Designing a minibinder against a C40 family peptidase

How does a small helical protein grip a surface where hydroxyl groups, aromatic rings and positive charges lie side by side? That is the problem posed by this site on a C40 family peptidase from Bacteroidota, which is rich in serine, tyrosine and lysine. Covering it displaces water, so the contacts formed must repay that cost.

Target sequence: MNKDKPETTVTGNTLEEKLGITSKEIKQSKLYSFIDEWYGAPYKYGGCLKSGVDCSCFTDLLYESVYDRKTARSSGDIFKECDKISNENLKEGDLVFFITNGKSISHVGIYLKNDKFVHASSSKGVIISDLKEAYYKKTFYSAGRLKHTS

Starting binder, 69 residues: YSEEEAYEIADIFFEELFEDMDDEEVERLLGNPDIVRRKFTAFLRDNGIPIDEEFQEYFDKILEFYRDN

The predicted pose of the binder on its target:
């Protein structure tokens, strides 16, 4: 459990700094509270725990906790559950998909605001990143909005 | 190591490589694939990861994807 004595209070990696929001706003939001609780959780391929989580299971856990919805297990299958949307129509909770292996959708994150998205990064664990960073621009595939079940 | 581990290692490499670069710097670096390959070799050495021929092939395909995209 990473809640006690988080390093985020002594570094420049806090949600407040990344998103320009207050501690009060975090506490009043299911979404931001979930992200705050998971921030810095390490990456683990195939993982679904705070001790190790991958990008798509993080997405599924967030969606279940915050939006009461389930997603598919892999990033490619999650995309199949989405309507494709243009970047200018991104809203909080929409999904952003990347190709990092040179051949297929291999990474997913959850859009927040101002080009910021949260994801389980393979190198840094659960963090907020910016779609304008060169790496994410280079690997970006598509935005998507999870379809309603029918 | 497996194909999935190779992709993960390359993913970490490129994420860290581009972290503080702007688009022009990225394109300039990608225009010099031999430099990128040397940086990758150094990355593997610094992390104690052995290199084999199959991993080199995976890496080369991923590098061409970044250069084409």
């Amino acid at each position: 459990m990473n809640k006690d004595k988080p390093e985020t209070t002594v570094t420049g990696n806090t949600l407040e700094e990344k998103l320009g929001i207050t501690s009060k706003e975090i506490k009043q939001s299911k979404l931001y509270s979930f992200i705050d609780e998971w921030y810095g959780a390490p990456y683990k391929y195939g993982g679904c725990l705070k001790s190790g989580v991958d990008c798509s299971c993080f997405t599924d856990l967030l969606y279940e906790s915050v939006y009461d919805r389930k997603t598919a297990r892999s990033s490619g299958d999650i995309f199949k559950e989405c309507d494709k949307i243009s970047n200018e129509n991104l809203k909080e909770g929409d999904l952003v998909f990347f190709i990092t292996n040179g051949k297929s959708i291999s990474h997913v994150g959850i859009y927040l605001k101002n080009d910021k998205f949260v994801h389980a990064s393979s190198s840094k664990g659960v963090i907020i990143s910016d779609l304008k960073e060169a790496y994410y621009k280079k690997t970006f595939y598509s935005a998507g909005r999870l379809k309603h079940t029918s | 190591y497996s194909e999935e581990e190779a992709y993960e290692i390359a993913d970490i490499f490129f994420e860290e490589l581009f972290e503080d670069m702007d688009d022009e710097e990225v394109e300039r670096l990608l225009g010099n694939p031999d430099i990128v390959r040397r940086k990758f070799t150094a990355f593997l050495r610094d992390n104690g990861i052995p290199i084999d021929e199959e991993f080199q092939e995976y890496f080369d395909k991923i590098l061409e994807f970044y250069r084409d995209n």

All structures and outcomes here are model predictions, untested by experiment. Each variant is made from, and compared with, the baseline, meaning the best design so far. Swaps are always in the binder.

What happens with Val26→Leu + Tyr66→Asn? Val26, in helix 2, touches the target's Ala134. Tyr66, in helix 4, lies against target Tyr135, Lys138 and Thr139, and its backbone hydrogen-bonds to that lysine. Predicted binding is far weaker, and the binder cannot be placed reliably. Losing the ring's broad contact may be responsible, but neither swap is isolated.

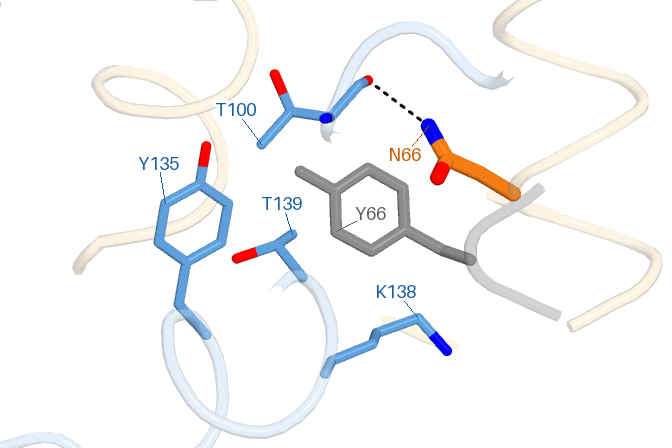
Tyr66→Asn near target Thr100, Tyr135, Lys138 and Thr139, with the old side chain gray, the new one orange and target residues blue. Only one of the repeated predictions is pictured each time, with dashes for its possible hydrogen bonds; only those that persist from model to model count as bonds in the text.

How does Glu15→Asp + Phe65→Pro fare? Glu15, in helix 1, hydrogen-bonds to the target's Ser121, Ser123 and Tyr136 and touches its Tyr135, while Phe65, in helix 4, covers target Ile99 and Gly102. The variant ranks far worse, with no dependable binding arrangement. Proline probably disturbs the helix while removing a large contact, and the shorter aspartate may contribute.

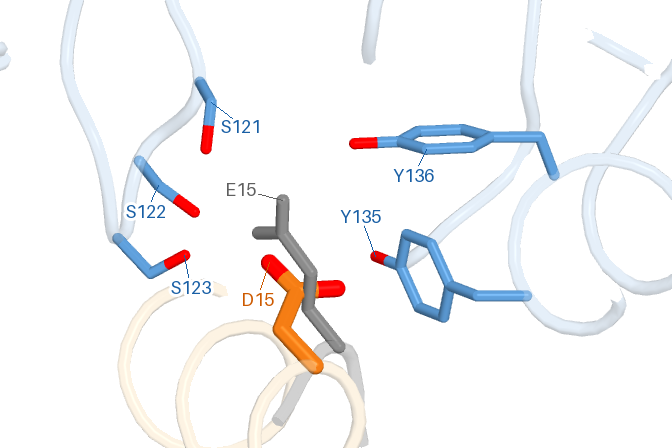
Glu15→Asp, overlaid on the earlier design's pose, near target Ser121, Ser123, Tyr135 and Tyr136.

What about Glu4→Gln + Tyr7→Glu, both in helix 1? Glu4 rests on the target's Tyr45, and Tyr7 touches target Asn101 and Lys103, hydrogen-bonding to the latter. Predicted binding is stronger, and this becomes the baseline. Gln4 adds a hydrogen bond to the tyrosine, while Glu7 keeps the asparagine contact and forms a salt bridge with the lysine. Either new pairing could explain the gain.

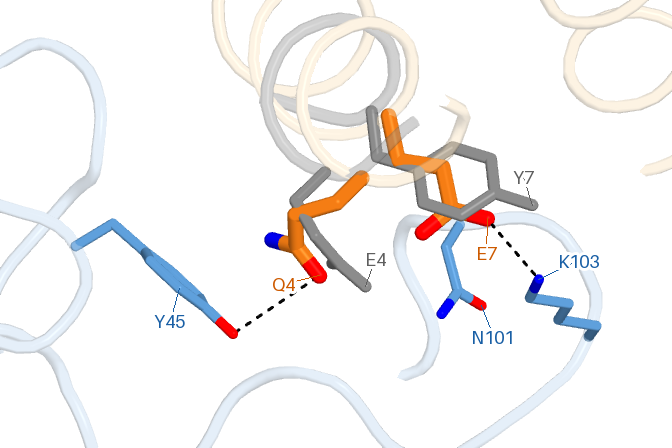
Glu4→Gln + Tyr7→Glu beside target Tyr45, Asn101 and Lys103.

What does Asp23→Asn do in helix 2, where the aspartate forms a salt bridge with the target's Lys137? It is predicted to be harmless, ranking about the same, and the baseline stays. Asn23 touches target Ala134 instead, which suggests that this bridge is dispensable or that the new contact compensates.

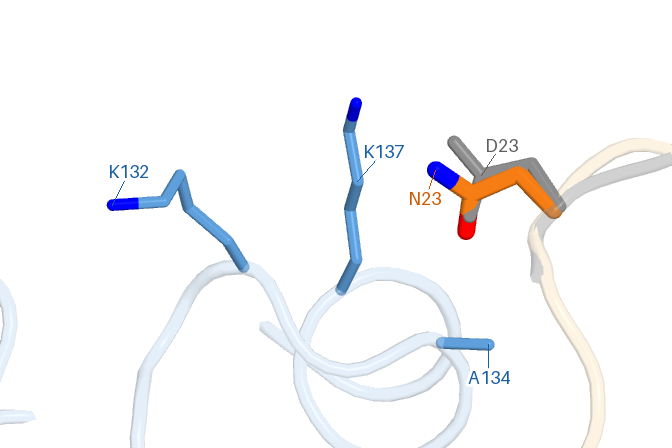
Asp23→Asn beside target Lys132, Ala134 and Lys137.

What follows from Glu7→Thr + Leu30→Trp? Glu7 engages the target's Asn101 and Lys103, while Leu30, in helix 2, only grazes target Lys138. Predicted binding is far weaker. Trp30 settles against Lys138, but Thr7 has no lasting partner, and the binder's Asp11 trades hydrogen bonds to target Ser122 and Tyr135 for one to target Thr100. The losses along helix 1 may outweigh the added contact.

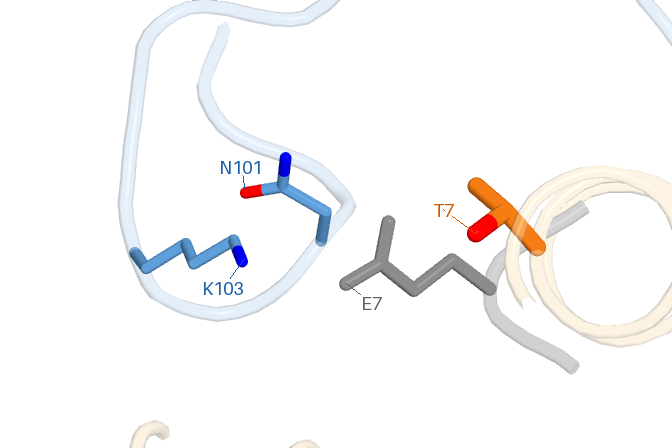
Glu7→Thr beside target Asn101 and Lys103.

How does Glu15→Ile compare, given the glutamate's hydrogen bonds to target Ser121, Ser123 and Tyr136? It ranks better and is carried forward. Ile15 sits against target Ser123 and Tyr135. Elsewhere, the binder's Glu16 gains a hydrogen bond to that serine, and its Leu30 meets target Lys138. A nonpolar group probably avoids the cost of burying a charge, which the old hydrogen bonds may not have repaid.

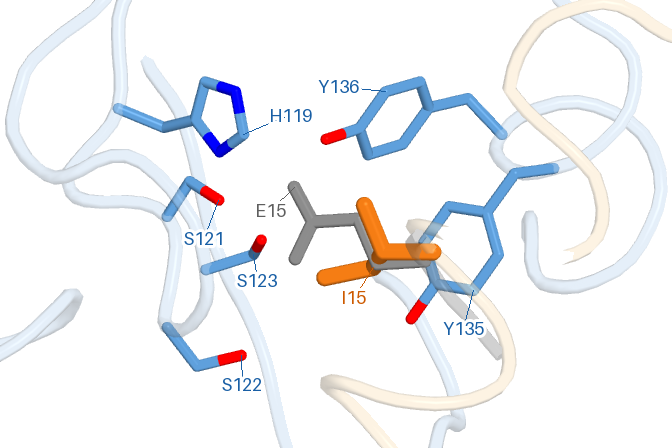
Glu15→Ile among target His119, Ser121, Ser123, Tyr135 and Tyr136.

What is the effect of Glu16→Ser, at the helix 1 position now bonded to target Ser123? It is predicted to be very harmful, leaving the binder's placement uncertain. Serine can hydrogen-bond too, but it likely lacks the reach or charge needed here.

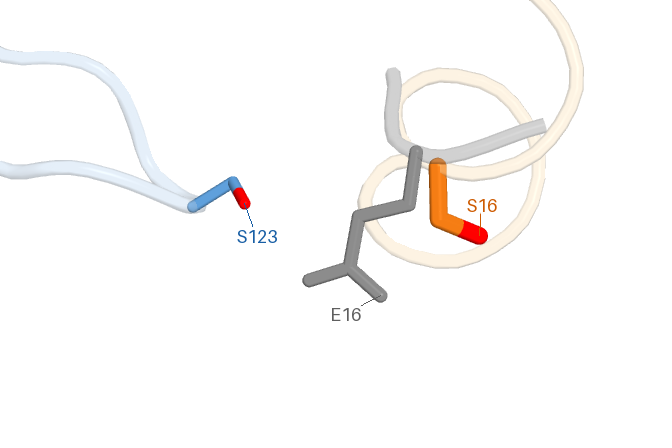
Glu16→Ser, overlaid on the earlier design's pose, beside target Ser123.

And Ile12→Thr + Phe14→Ile? In helix 1, Ile12 lies against the target's Ser122 and Ser123, and Phe14 against its Tyr135. The variant ranks far worse and yields no convincing complex. Both swaps shrink nonpolar surface facing the target, so either may be at fault.

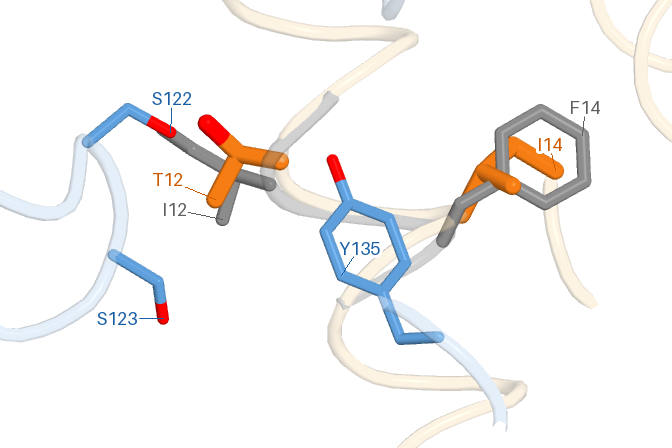
Ile12→Thr + Phe14→Ile, overlaid on the earlier design's pose, near target Ser122, Ser123 and Tyr135.

What does Ile15→Thr do where isoleucine meets target Ser123 and Tyr135? Predicted binding is far weaker. Thr15 touches the same residues, but the binder's Glu16 loses its hydrogen bond and its Tyr66 shifts contacts. Threonine branches like isoleucine yet is smaller and polar, so this spot appears to favor nonpolar bulk.

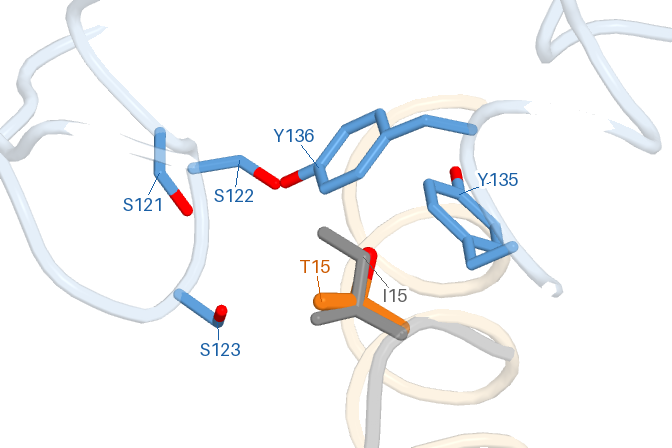
Ile15→Thr among target Ser121, Ser123, Tyr135 and Tyr136.

Where does Glu8→His + Leu30→Val rank? Glu8, in helix 1, brushes the target's Tyr43, Tyr45 and Ser122, and Leu30 touches its Lys138. It ranks far worse. His8 leans on target Tyr43 and Ser122, but Val30 loses steady contact. The binder also loses the Glu7 salt bridge, and its Asp11 again switches hydrogen bonds to target Thr100. These indirect changes may cost more than histidine adds.

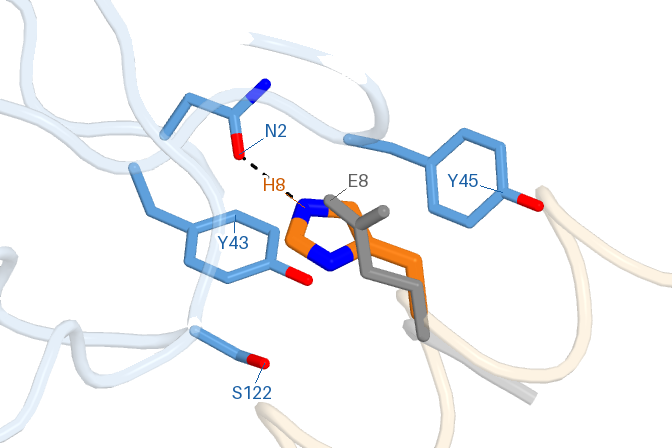
Glu8→His near target Tyr43, Tyr45 and Ser122.

What about Glu8→Val + Ile12→Ser, replacing that same glutamate and the isoleucine lying on target Ser122 and Ser123? Predicted binding is weaker. Val8 contacts target Tyr43 and Tyr45, and Ser12 hydrogen-bonds to target Ser122, while the binder's Leu30 loses its contact. The new bonds may be a poor substitute for isoleucine's bulk, though valine's share is unknown.

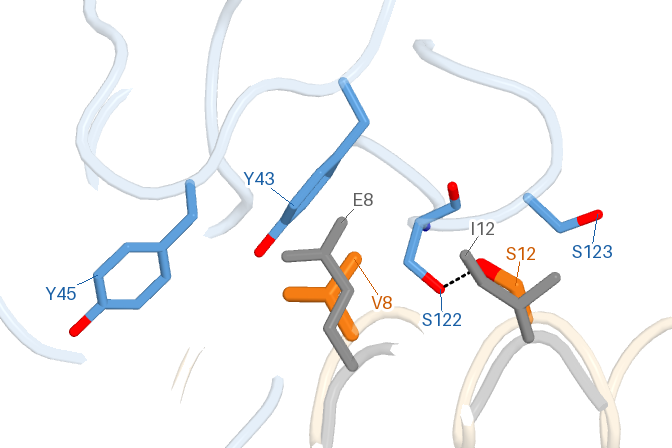
Glu8→Val + Ile12→Ser beside target Tyr43, Tyr45, Ser122 and Ser123.

How does Ile12→Val + Phe18→Ala fare? Ile12 covers the same target serines, and Phe18, further along helix 1, presses on target Tyr135. The pair is predicted to be very harmful, and no reliable placement emerges. Removing a whole ring is the larger change and the likelier cause, though it is not tested alone.

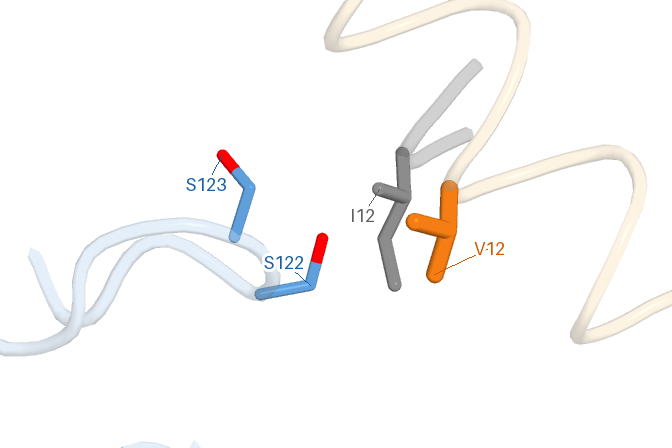
Ile12→Val beside target Ser122 and Ser123.

What comes of Asp11→Ile + Tyr66→Leu? Asp11, in helix 1, touches the target's Thr100 and hydrogen-bonds to its Ser122 and Tyr135, while Tyr66 lies against target Tyr135, Lys138 and Thr139. Predicted binding is stronger, and both swaps join the baseline. Ile11 rests on target Thr100 and Asn101, and Leu66 keeps the contact and backbone bond with target Lys138. The binder's Glu8 and Val26 gain contacts, while its Glu3 and Leu30 lose theirs. Replacing another interface acid with a nonpolar group may help, but the credit cannot be divided.

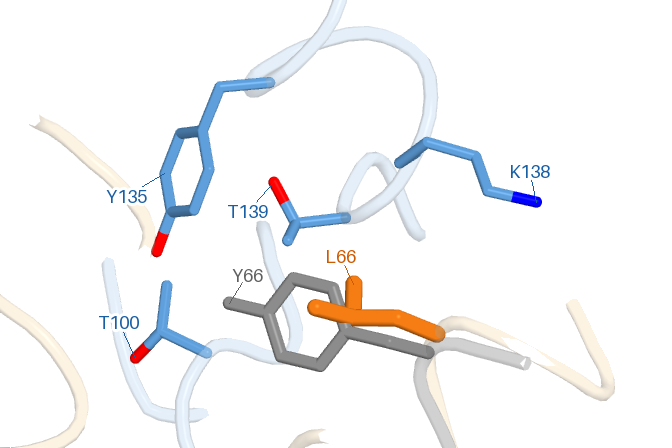
Tyr66→Leu near target Thr100, Tyr135, Lys138 and Thr139.

What about Ile12→Val + Asp60→Arg? Ile12 still meets target Ser122 and Ser123, whereas Asp60, in helix 4, has no lasting target contact. Predicted binding is essentially unchanged, so the baseline stays. Val12 keeps both serine contacts and Arg60 finds no steady partner. Valine seems tolerated, which points further toward Phe18→Ala as the earlier problem.

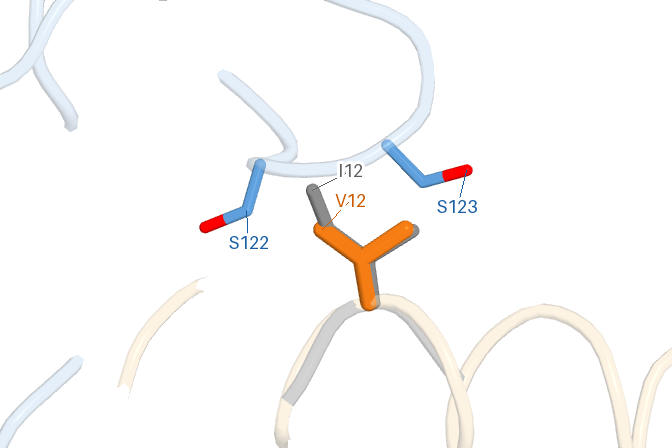
Ile12→Val next to target Ser122 and Ser123.

What happens with Ile11→Arg + Ile15→Leu? Ile11 touches the target's Thr100 and Asn101, and Ile15 its Ser123 and Tyr135. The variant ranks far worse, without a trustworthy docking position. Arginine may be too long and charged for its spot, or leucine's different branching may fit poorly.

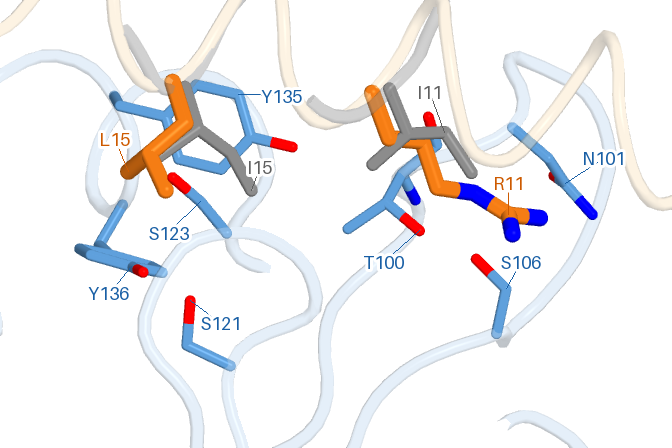
Ile11→Arg + Ile15→Leu, overlaid on the earlier design's pose, near target Thr100, Asn101, Ser123 and Tyr135.

How does Phe65→Leu compare, where the ring covers target Ile99 and Gly102? Predicted binding is far weaker. Leu65 touches the same residues, so its own contacts do not explain the drop. In helix 1, the binder's Glu3 and Glu7 gain interactions while its Glu8, Ile11 and Ile12 lose some, hinting that the ring helps seat the whole binder.

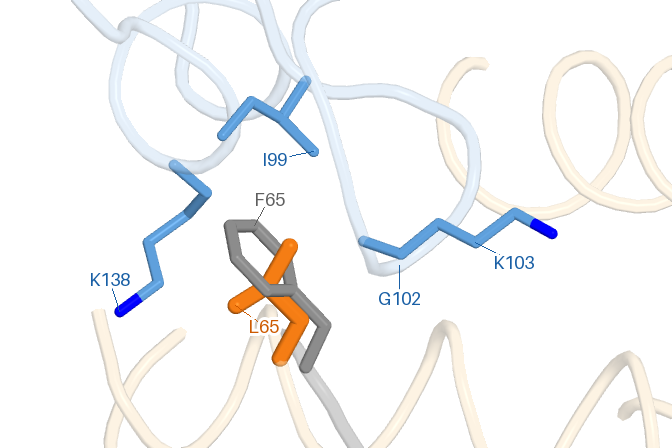
Phe65→Leu near target Ile99, Gly102, Lys103 and Lys138.

Which design ranks best overall? It carries Glu4→Gln + Tyr7→Glu + Asp11→Ile + Glu15→Ile + Tyr66→Leu, ranks far better than the start, and has a confidently predicted interface.

Final binder: YSEQEAEEIAIIFFIELFEDMDDEEVERLLGNPDIVRRKFTAFLRDNGIPIDEEFQEYFDKILEFLRDN

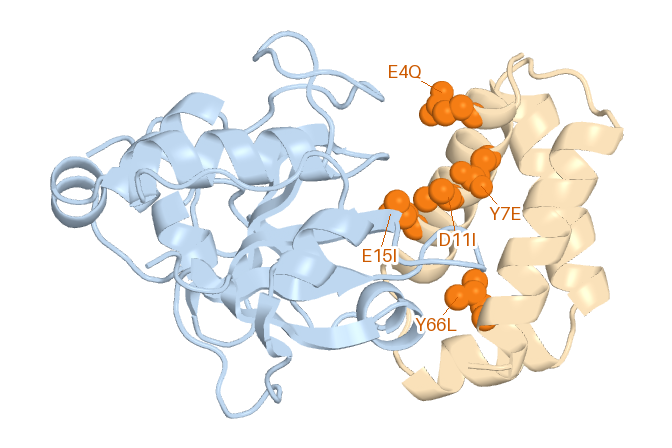
The final complex, with the target pale blue, the binder pale orange and side chains that differ from the start as orange spheres.

What does this target want from a binder? The predictions favor a nonpolar face on helix 1: isoleucine at 15, isoleucine or valine at 12, and phenylalanines at 14 and 18 against the target's Tyr135. Isoleucine at 11 is favored together with leucine at 66, and helix 4 does best with phenylalanine at 65, over target Ile99 and Gly102. Of these positions, only 15 and 65 are supported by single swaps.

Around that face, the predictions favor polar side chains with enough reach: Glu16 for target Ser123 and, as a pair, Gln4 and Glu7 for target Tyr45 and Lys103. The binder's Glu19, Asp23 and Glu27 meet further target lysines, although the charge at 23 appears optional. The predictions argue against shortening Glu16, trimming the interface phenylalanines, or putting small polar residues at 12 or 15, even where the replacement still touches the target.